A nanobody against a pyridoxamine 5'-phosphate oxidase family protein

A tryptophan, set in a loop, is the most distinctive residue of the site considered here. Around it lie short stretches of strand and helices bearing leucines and charged side chains. The target is a pyridoxamine 5'-phosphate oxidase family protein from Nitrososphaerota, possibly one domain of it, and the binder is a nanobody of 114 residues. Every structure and binding outcome below is predicted by computation, and none is measured.

Target sequence: MIQYLIDSDIPIRLACLSTSDWPAVVSLWYVYRGEKFYCATQNTAKIVKYLRCSPKCGFEIAGDRFPYRGIRGYGKASILKDKGEDILRLLVQKYFKGKETSRLYKLLLSEKHLQDEVAIEVAPVSMFEWDYKERMSDSV

Starting nanobody: QVQLVESGGGLVQAGGSLRLSCAASGSISSDSNVGWYRQAPGKQRELVAAIIRGASSAYADSVKGRFTLSRDNAKNTVYLQMNSLKPEDTAVYYCNVDDEEDYWGQGTQVTVSS

Co-folded model of the target and the binder:
Amino acid sequence: MIQYLIDSDIPIRLACLSTSDWPAVVSLWYVYRGEKFYCATQNTAKIVKYLRCSPKCGFEIAGDRFPYRGIRGYGKASILKDKGEDILRLLVQKYFKGKETSRLYKLLLSEKHLQDEVAIEVAPVSMFEWDYKERMSDSV
Amino acid sequence: QVQLVESGGGLVQAGGSLRLSCAASGSISSDSNVGWYRQAPGKQRELVAAIIRGASSAYADSVKGRFTLSRDNAKNTVYLQMNSLKPEDTAVYYCNVDDEEDYWGQGTQVTVSS
Repeated sequence: MIQYLIDSDIPIRLACLSTSDWPAVVSLWYVYRGEKFYCATQNTAKIVKYLRCSPKCGFEIAGDRFPYRGIRGYGKASILKDKGEDILRLLVQKYFKGKETSRLYKLLLSEKHLQDEVAIEVAPVSMFEWDYKERMSDSV
Repeated sequence: QVQLVESGGGLVQAGGSLRLSCAASGSISSDSNVGWYRQAPGKQRELVAAIIRGASSAYADSVKGRFTLSRDNAKNTVYLQMNSLKPEDTAVYYCNVDDEEDYWGQGTQVTVSS
């Protein structure tokens, strides 16, 4: 497991099949634990509908700063209705660390928002690290 | 530099609907937080709906299920569809884009009569 995935504020990009068979990509906050990725969103979100219909997904976590590196792979998603609040609380702690008085933080943790939150669990089937450091160091 | 212009406010009877629009003069980044705030006389401005980067859209408990926030990137516009309006929704509504700087519109008045 790459330590910077634990400490970074980089979102995961999930690629999935829409209900009209187009590739769709969504950026989500994630936590990595137990060799799986966990995201949270509203049960009514399009990505939840898509993954319920077609659970195979691709993913990437990568920064946009030189030198470029990241984690890429594919896996299977599961929607966990009973874990939405628990995962969302972990996500806001990771991404809103030190900002607990924010109106955005409080809105995400409101009672009605939490009631409709579900977790997305992504179990990797294949995952690899990539790093262009040596190749990019020669380019300029 | 982004300038925001709200429209669609007005007077409506309780139970009615309004759609607020917020047109931006520059691009609204998909990475920015975008939201609608409201302020009633004598009260603090409150956030009622937001699109938050990396998270789902979120709504204040008082409007969840009645208000829907949407974004049309092609038109550089953010919308707030307000259904089942109540007198307590009466306020000036402000569009906000939170990037490296906060951008605010001038506000649009919504008045819901009983």

Numbering runs sequentially along each chain and follows no antibody scheme. In the starting model, the binder's CDR2 lies against the tryptophan, Trp29, while framework residues meet the target from Arg103 to Asp116. Replacements are always in the binder, and each is made in the current lead, meaning the best design so far.

(1) This design combines Asn33 to Ile in CDR1 with Ala58 to Tyr in CDR2, and is classified as reducing predicted affinity. Asn33 originally rests on the target's Leu104, and Ala58 on Leu107. Larger hydrophobic side chains might seem suited to these leucines, but the variant has no reliable bound structure, so new contacts cannot be assessed. Neither replacement is kept.

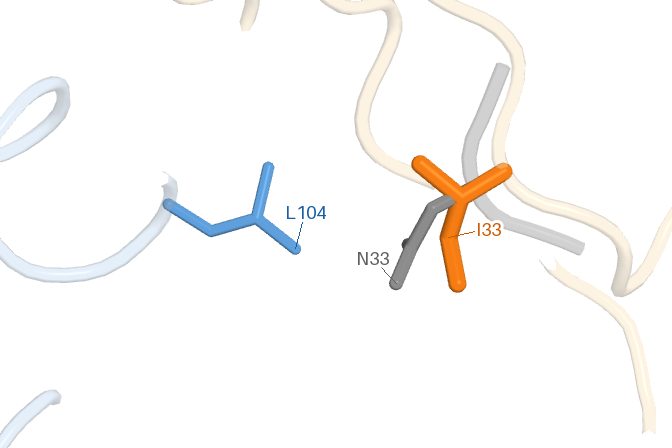
Asn33 to Ile beside target Leu104, overlaid on the earlier pose, with the old side chain gray, the new one orange and target residues blue. In every panel, a dashed line is a polar contact in that particular model; the text follows the consensus of the predictions, so the two can differ.

(2) Ala58 to Tyr, made alone, lowers predicted affinity for the target. The alanine's methyl group sits against target Leu107, and with tyrosine the complex cannot be modelled with confidence. The likely inference is that there is too little room for a ring. This replacement could by itself account for the previous result, leaving the effect of Ile33 unknown.

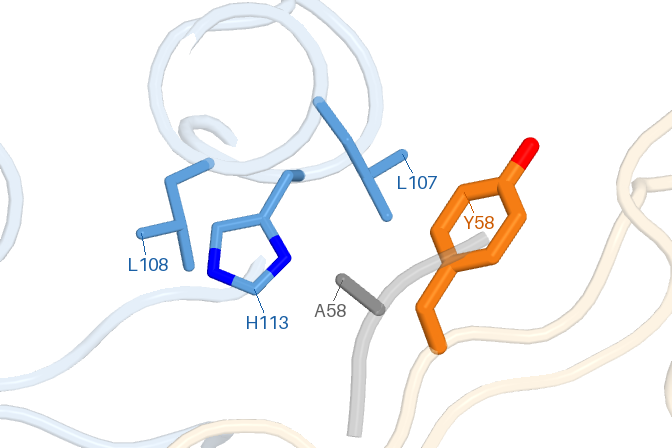
Ala58 to Tyr with target Leu107, Leu108 and His113.

(3) A design carrying Ser57 to Asn in CDR2 and Asp102 to Glu in CDR3 is compared with the current lead, and its predicted binding is judged worse. Ser57 only grazes the target's Gln42 and His113, and Asp102 has no consistent partner. Both changes are chemically mild, yet no dependable pose emerges. The contacts do not explain this result.

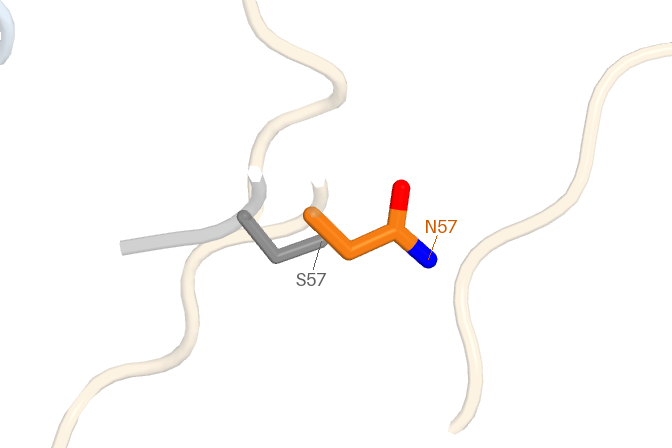
Ser57 to Asn, with no target residue near enough to be drawn.

(4) After Asn33 to Leu and Tyr59 to Met, the binder is expected to bind more loosely. Asn33 lies on target Leu104, whereas Tyr59 in CDR2 makes only glancing contact with Leu107 and Ser110. The design trades an amide and an aromatic ring for hydrophobic chains, and its placement becomes uncertain. Either change could be responsible.

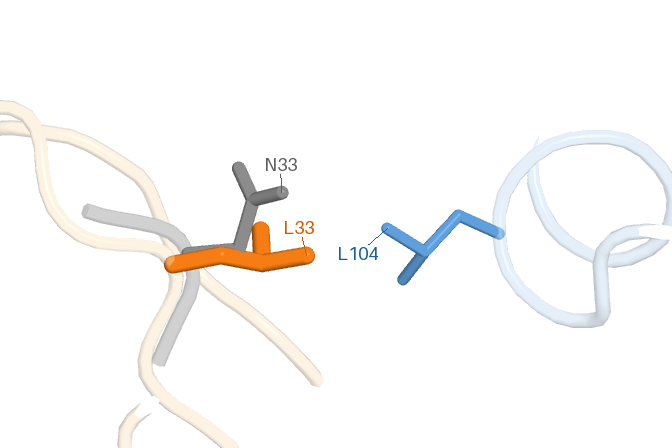
Asn33 to Leu beside target Leu104, overlaid on the earlier pose.

(5) The single replacement Arg53 to Asp, in CDR2, falls in the predicted affinity-reducing class. Arg53 forms a backbone hydrogen bond with target Trp29 and lies near the like charge of Arg13. Reversing the charge could in principle turn repulsion into attraction, but no convincing complex is obtained. Charge pairing alone therefore seems a poor guide here, and the residue's effect on loop shape may matter more.

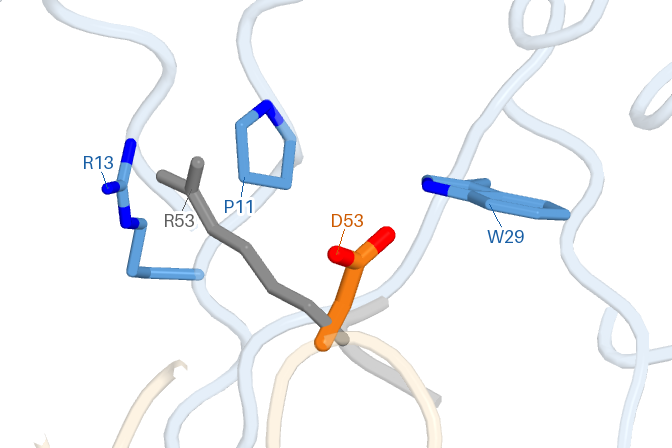
Arg53 to Asp with target Pro11, Arg13 and Trp29, overlaid on the earlier pose.

(6) Together, Ala55 to Pro and Tyr59 to Phe weaken predicted affinity for the target. Ala55 in CDR2 sits against target Trp29, while Tyr59 is peripheral. The variant settles into no trustworthy pose. Proline restricts the backbone and removes its amide hydrogen, which may be costly so near the tryptophan, although the two replacements are not separated.

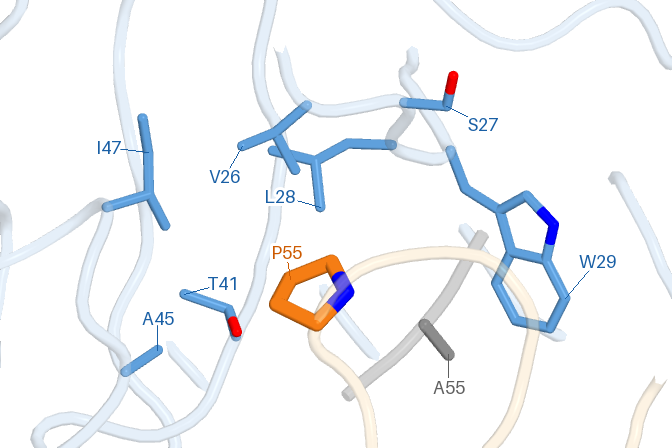
Ala55 to Pro with target residues including Ser27, Leu28, Trp29 and Thr41, overlaid on the earlier pose.

(7) Set against the current lead, a design with Ile52 to Asn and Gly54 to Asp is judged worse in predicted binding. Ile52 nestles among the target's Trp29, Leu104 and Leu108, and Gly54 bonds to Trp29 backbone to backbone. The new arrangement is unresolved. Placing an amide and a carboxylate against this largely hydrophobic surface plausibly strips them of water without providing partners.

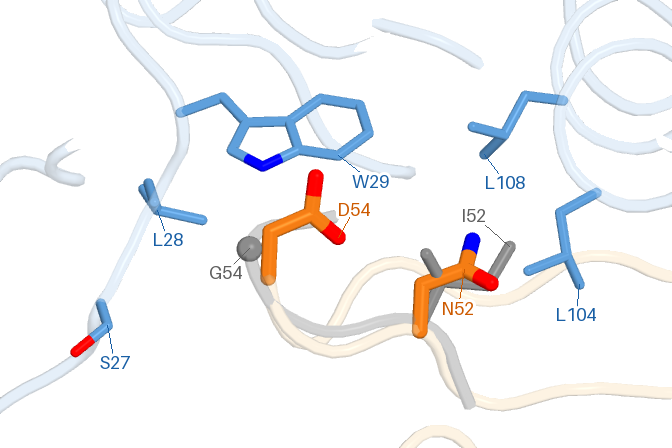
Ile52 to Asn and Gly54 to Asp with target Ser27, Leu28, Trp29, Leu104 and Leu108, overlaid on the earlier pose.

(8) With Asn33 to Leu and Arg53 to Met, the modelled binder likely holds the target less tightly. Methionine removes the positive charge near target Arg13, and leucine offers a hydrophobic partner to Leu104, but the binder cannot be placed reliably. Leu33 is shared with design 4, which casts suspicion on it without isolating it.

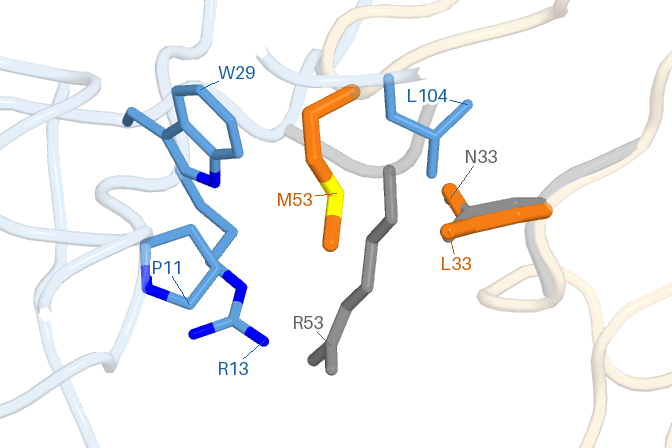
Arg53 to Met and Asn33 to Leu with target Pro11, Arg13, Trp29 and Leu104, overlaid on the earlier pose.

(9) The pair Asn33 to His and Gly54 to Lys is classed as affinity-reducing in the prediction. The original residues touch target Leu104 and Trp29 respectively, and their replacements yield no credible pose. Histidine may crowd the leucine, or lysine may bring an unwelcome charge toward target Arg13. The starting nanobody remains the current lead.

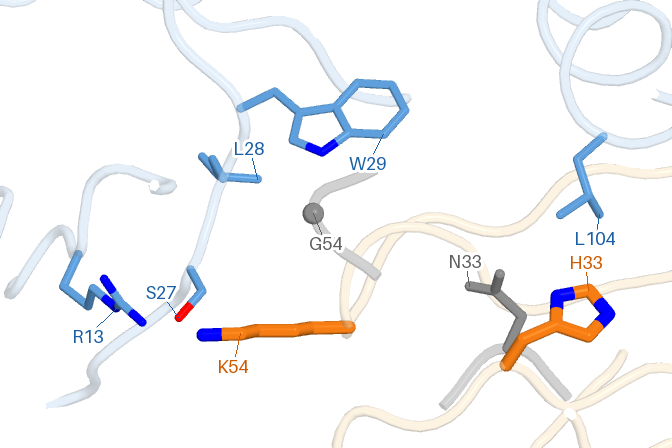
Asn33 to His and Gly54 to Lys with target Arg13, Ser27, Leu28, Trp29 and Leu104, overlaid on the earlier pose.

(10) Ser57 to Thr, combined with Tyr59 to Phe, enhances predicted affinity for the target. As before, position 57 merely brushes target Gln42 and His113, and position 59 brushes Leu107 and Ser110, so the contacts do not account for the gain. Threonine's branched side chain might steady the binder's own strand. Phe59 is tolerated here, which points toward Pro55 as the difficulty in design 6. Both replacements enter the current lead.

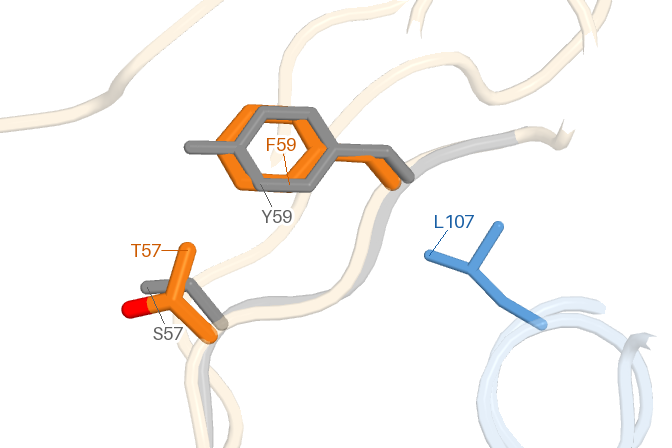
Ser57 to Thr and Tyr59 to Phe with target Leu107.

(11) A design with Ile52 to Leu and Phe59 to Pro is weighed against the new lead, and its predicted binding is judged far worse. Ile52 occupies the hydrophobic patch by target Trp29, while Phe59 hardly reaches the target. No reliable complex results. Leucine's different branching may fit the patch poorly, or proline may distort the strand that follows the CDR2 turn. Both are discarded.

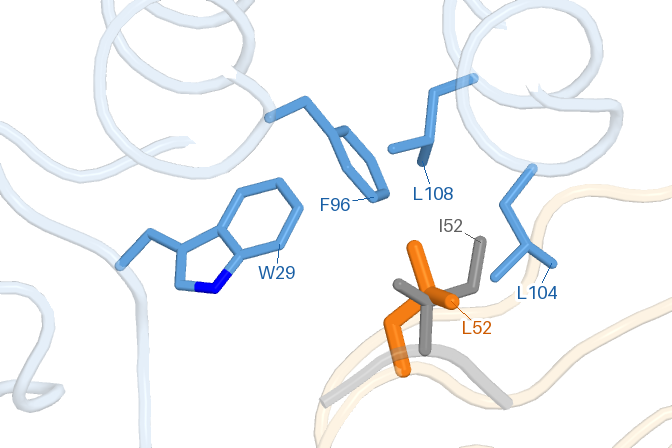
Ile52 to Leu with target Trp29, Phe96, Leu104 and Leu108, overlaid on the earlier pose.

(12) After Arg53 to Pro and Ala55 to Leu, the binder is predicted to bind more tightly. Pro53 retains the backbone hydrogen bond to target Trp29 and may stiffen the loop. In the preceding lead, Ala55 touches Trp29 and Leu108. Leu55 keeps both, reaches the target's helical Leu88 and Leu91, and adds a backbone hydrogen bond to Thr41. Meanwhile, the binder's Ile52 loses its packing with Trp29, and Ser56 its hydrogen bond to His113. Fuller occupation of a hydrophobic pocket is a reasonable explanation, but the credit belongs to the pair, and both are carried forward.

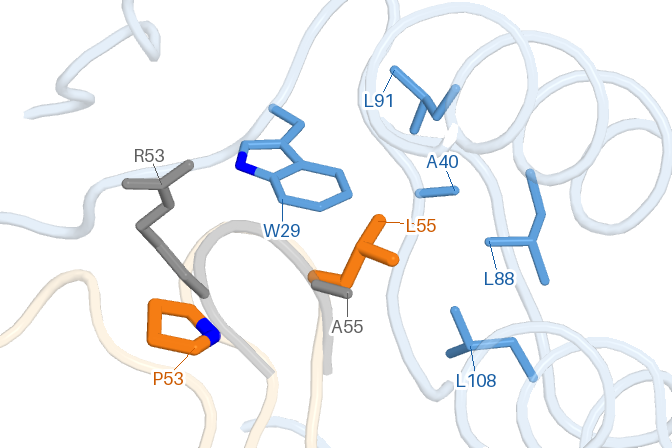
Ala55 to Leu and Arg53 to Pro with target Trp29, Ala40, Leu88, Leu91 and Leu108.

(13) Gly54 to Tyr, on its own, is classified as strongly enhancing predicted affinity. Tyrosine preserves glycine's backbone hydrogen bond with target Trp29 and adds packing against Pro11, Ser27, Leu28 and Trp29. A broad, uncharged ring presumably suits this surface better than the aspartate and lysine tried earlier in paired replacements. Farther away, target Arg103 gains a hydrogen bond from framework Tyr37 and salt bridges from Asp98 and Asp102 in CDR3, while Leu55 loses contact with target Leu91. These shifts suggest that the whole binder seats slightly differently. This design becomes the current lead.

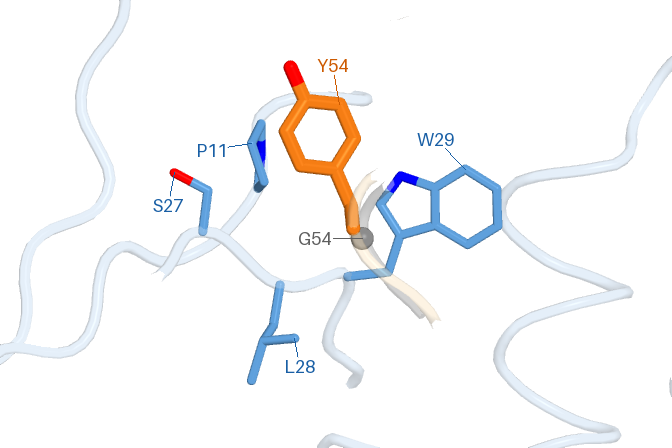
Gly54 to Tyr with target Pro11, Ser27, Leu28 and Trp29.

(14) Pro53 to Met, together with Leu55 to Phe, sharply reduces predicted affinity for the target. Pro53 now only skims target Trp29, whereas Leu55 fits among Trp29, Leu88 and Leu108 and bonds to Thr41 through its backbone. The variant has no well-defined pose. Phenylalanine may be too large for the pocket, or methionine may release a loop shape held by proline. Neither is retained.

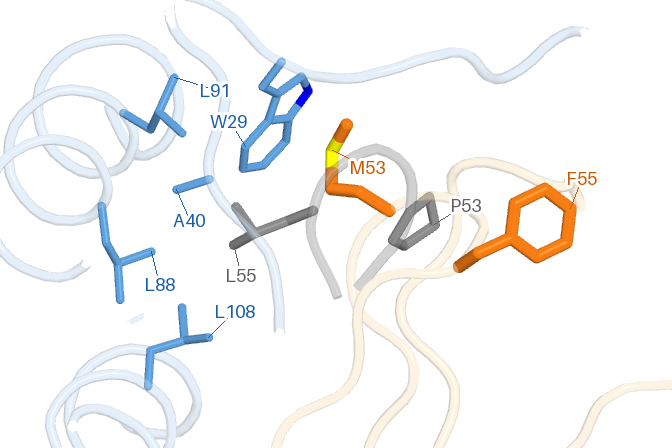
Leu55 to Phe and Pro53 to Met with target Trp29, Ala40, Leu88, Leu91 and Leu108, overlaid on the earlier pose.

(15) Compared with the current lead, a design bearing Tyr54 to Leu and Ser56 to Ala is judged far worse in predicted binding. Tyr54 covers the target from Pro11 across to Trp29, while Ser56 lightly touches Thr41, Gln42, Leu108 and His113. The new complex cannot be modelled confidently. Loss of the ring's broad contact is the likelier cause, though the missing serine hydroxyl may contribute. The lead is unchanged.

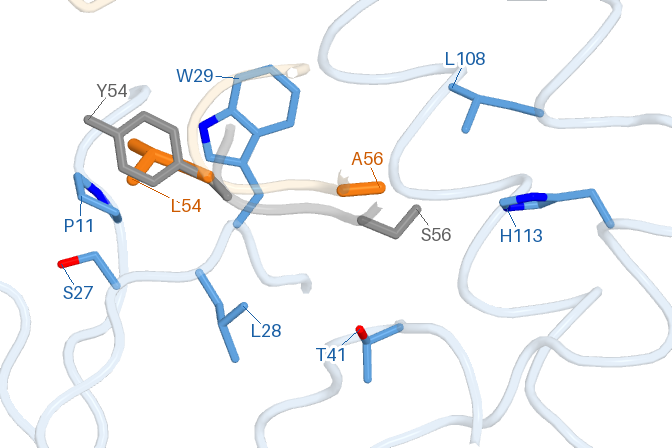
Tyr54 to Leu and Ser56 to Ala with target Pro11, Ser27, Leu28, Trp29, Thr41, Leu108 and His113.

The best design overall is design 13, which differs from the start by Pro53, Tyr54, Leu55, Thr57 and Phe59. Its predicted binding is far better than that of the starting nanobody, and its interface is modelled with confidence.

Final nanobody: QVQLVESGGGLVQAGGSLRLSCAASGSISSDSNVGWYRQAPGKQRELVAAIIPYLSTAFADSVKGRFTLSRDNAKNTVYLQMNSLKPEDTAVYYCNVDDEEDYWGQGTQVTVSS

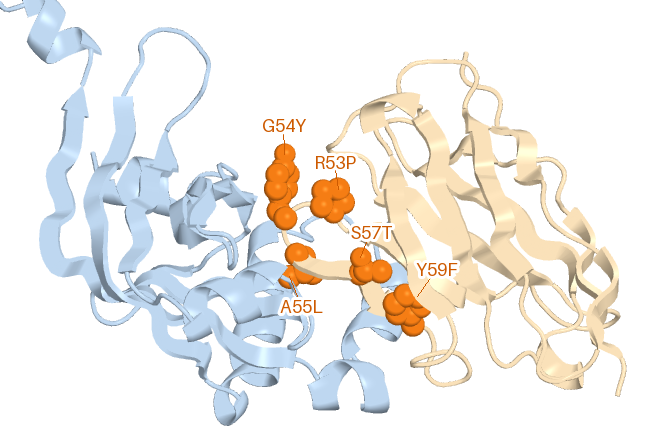
The final complex, with the target pale blue, the binder pale orange and side chains that differ from the start as orange spheres.

The predictions favor a binder that surrounds target Trp29 with hydrophobic CDR2 side chains while preserving backbone hydrogen bonds to Trp29 and Thr41. Tyrosine at binder position 54 has the clearest support, since it is tested alone. Beside it, Ile52 meets target Trp29, Phe96, Leu104 and Leu108, and Leu55, introduced with Pro53, extends to Leu88. Along the target's leucine-bearing helix, the models favor keeping Asn33, Leu47 and a small residue at position 58. Thr57 and Phe59 help as a pair, for reasons the contacts leave open.

Polar contacts complete the modelled interface. The binder's Tyr37, Asp98 and Asp102 engage target Arg103, Asp61 bonds to Ser110 and Lys112, and Lys64 pairs with Gln42 and Asp116. The predictions argue directly against tyrosine at 58 and aspartate at 53. On the weaker evidence of paired replacements, they also disfavor changing Asn33 or Ile52, a charged residue or leucine at 54, proline at 55 or 59, and phenylalanine at 55.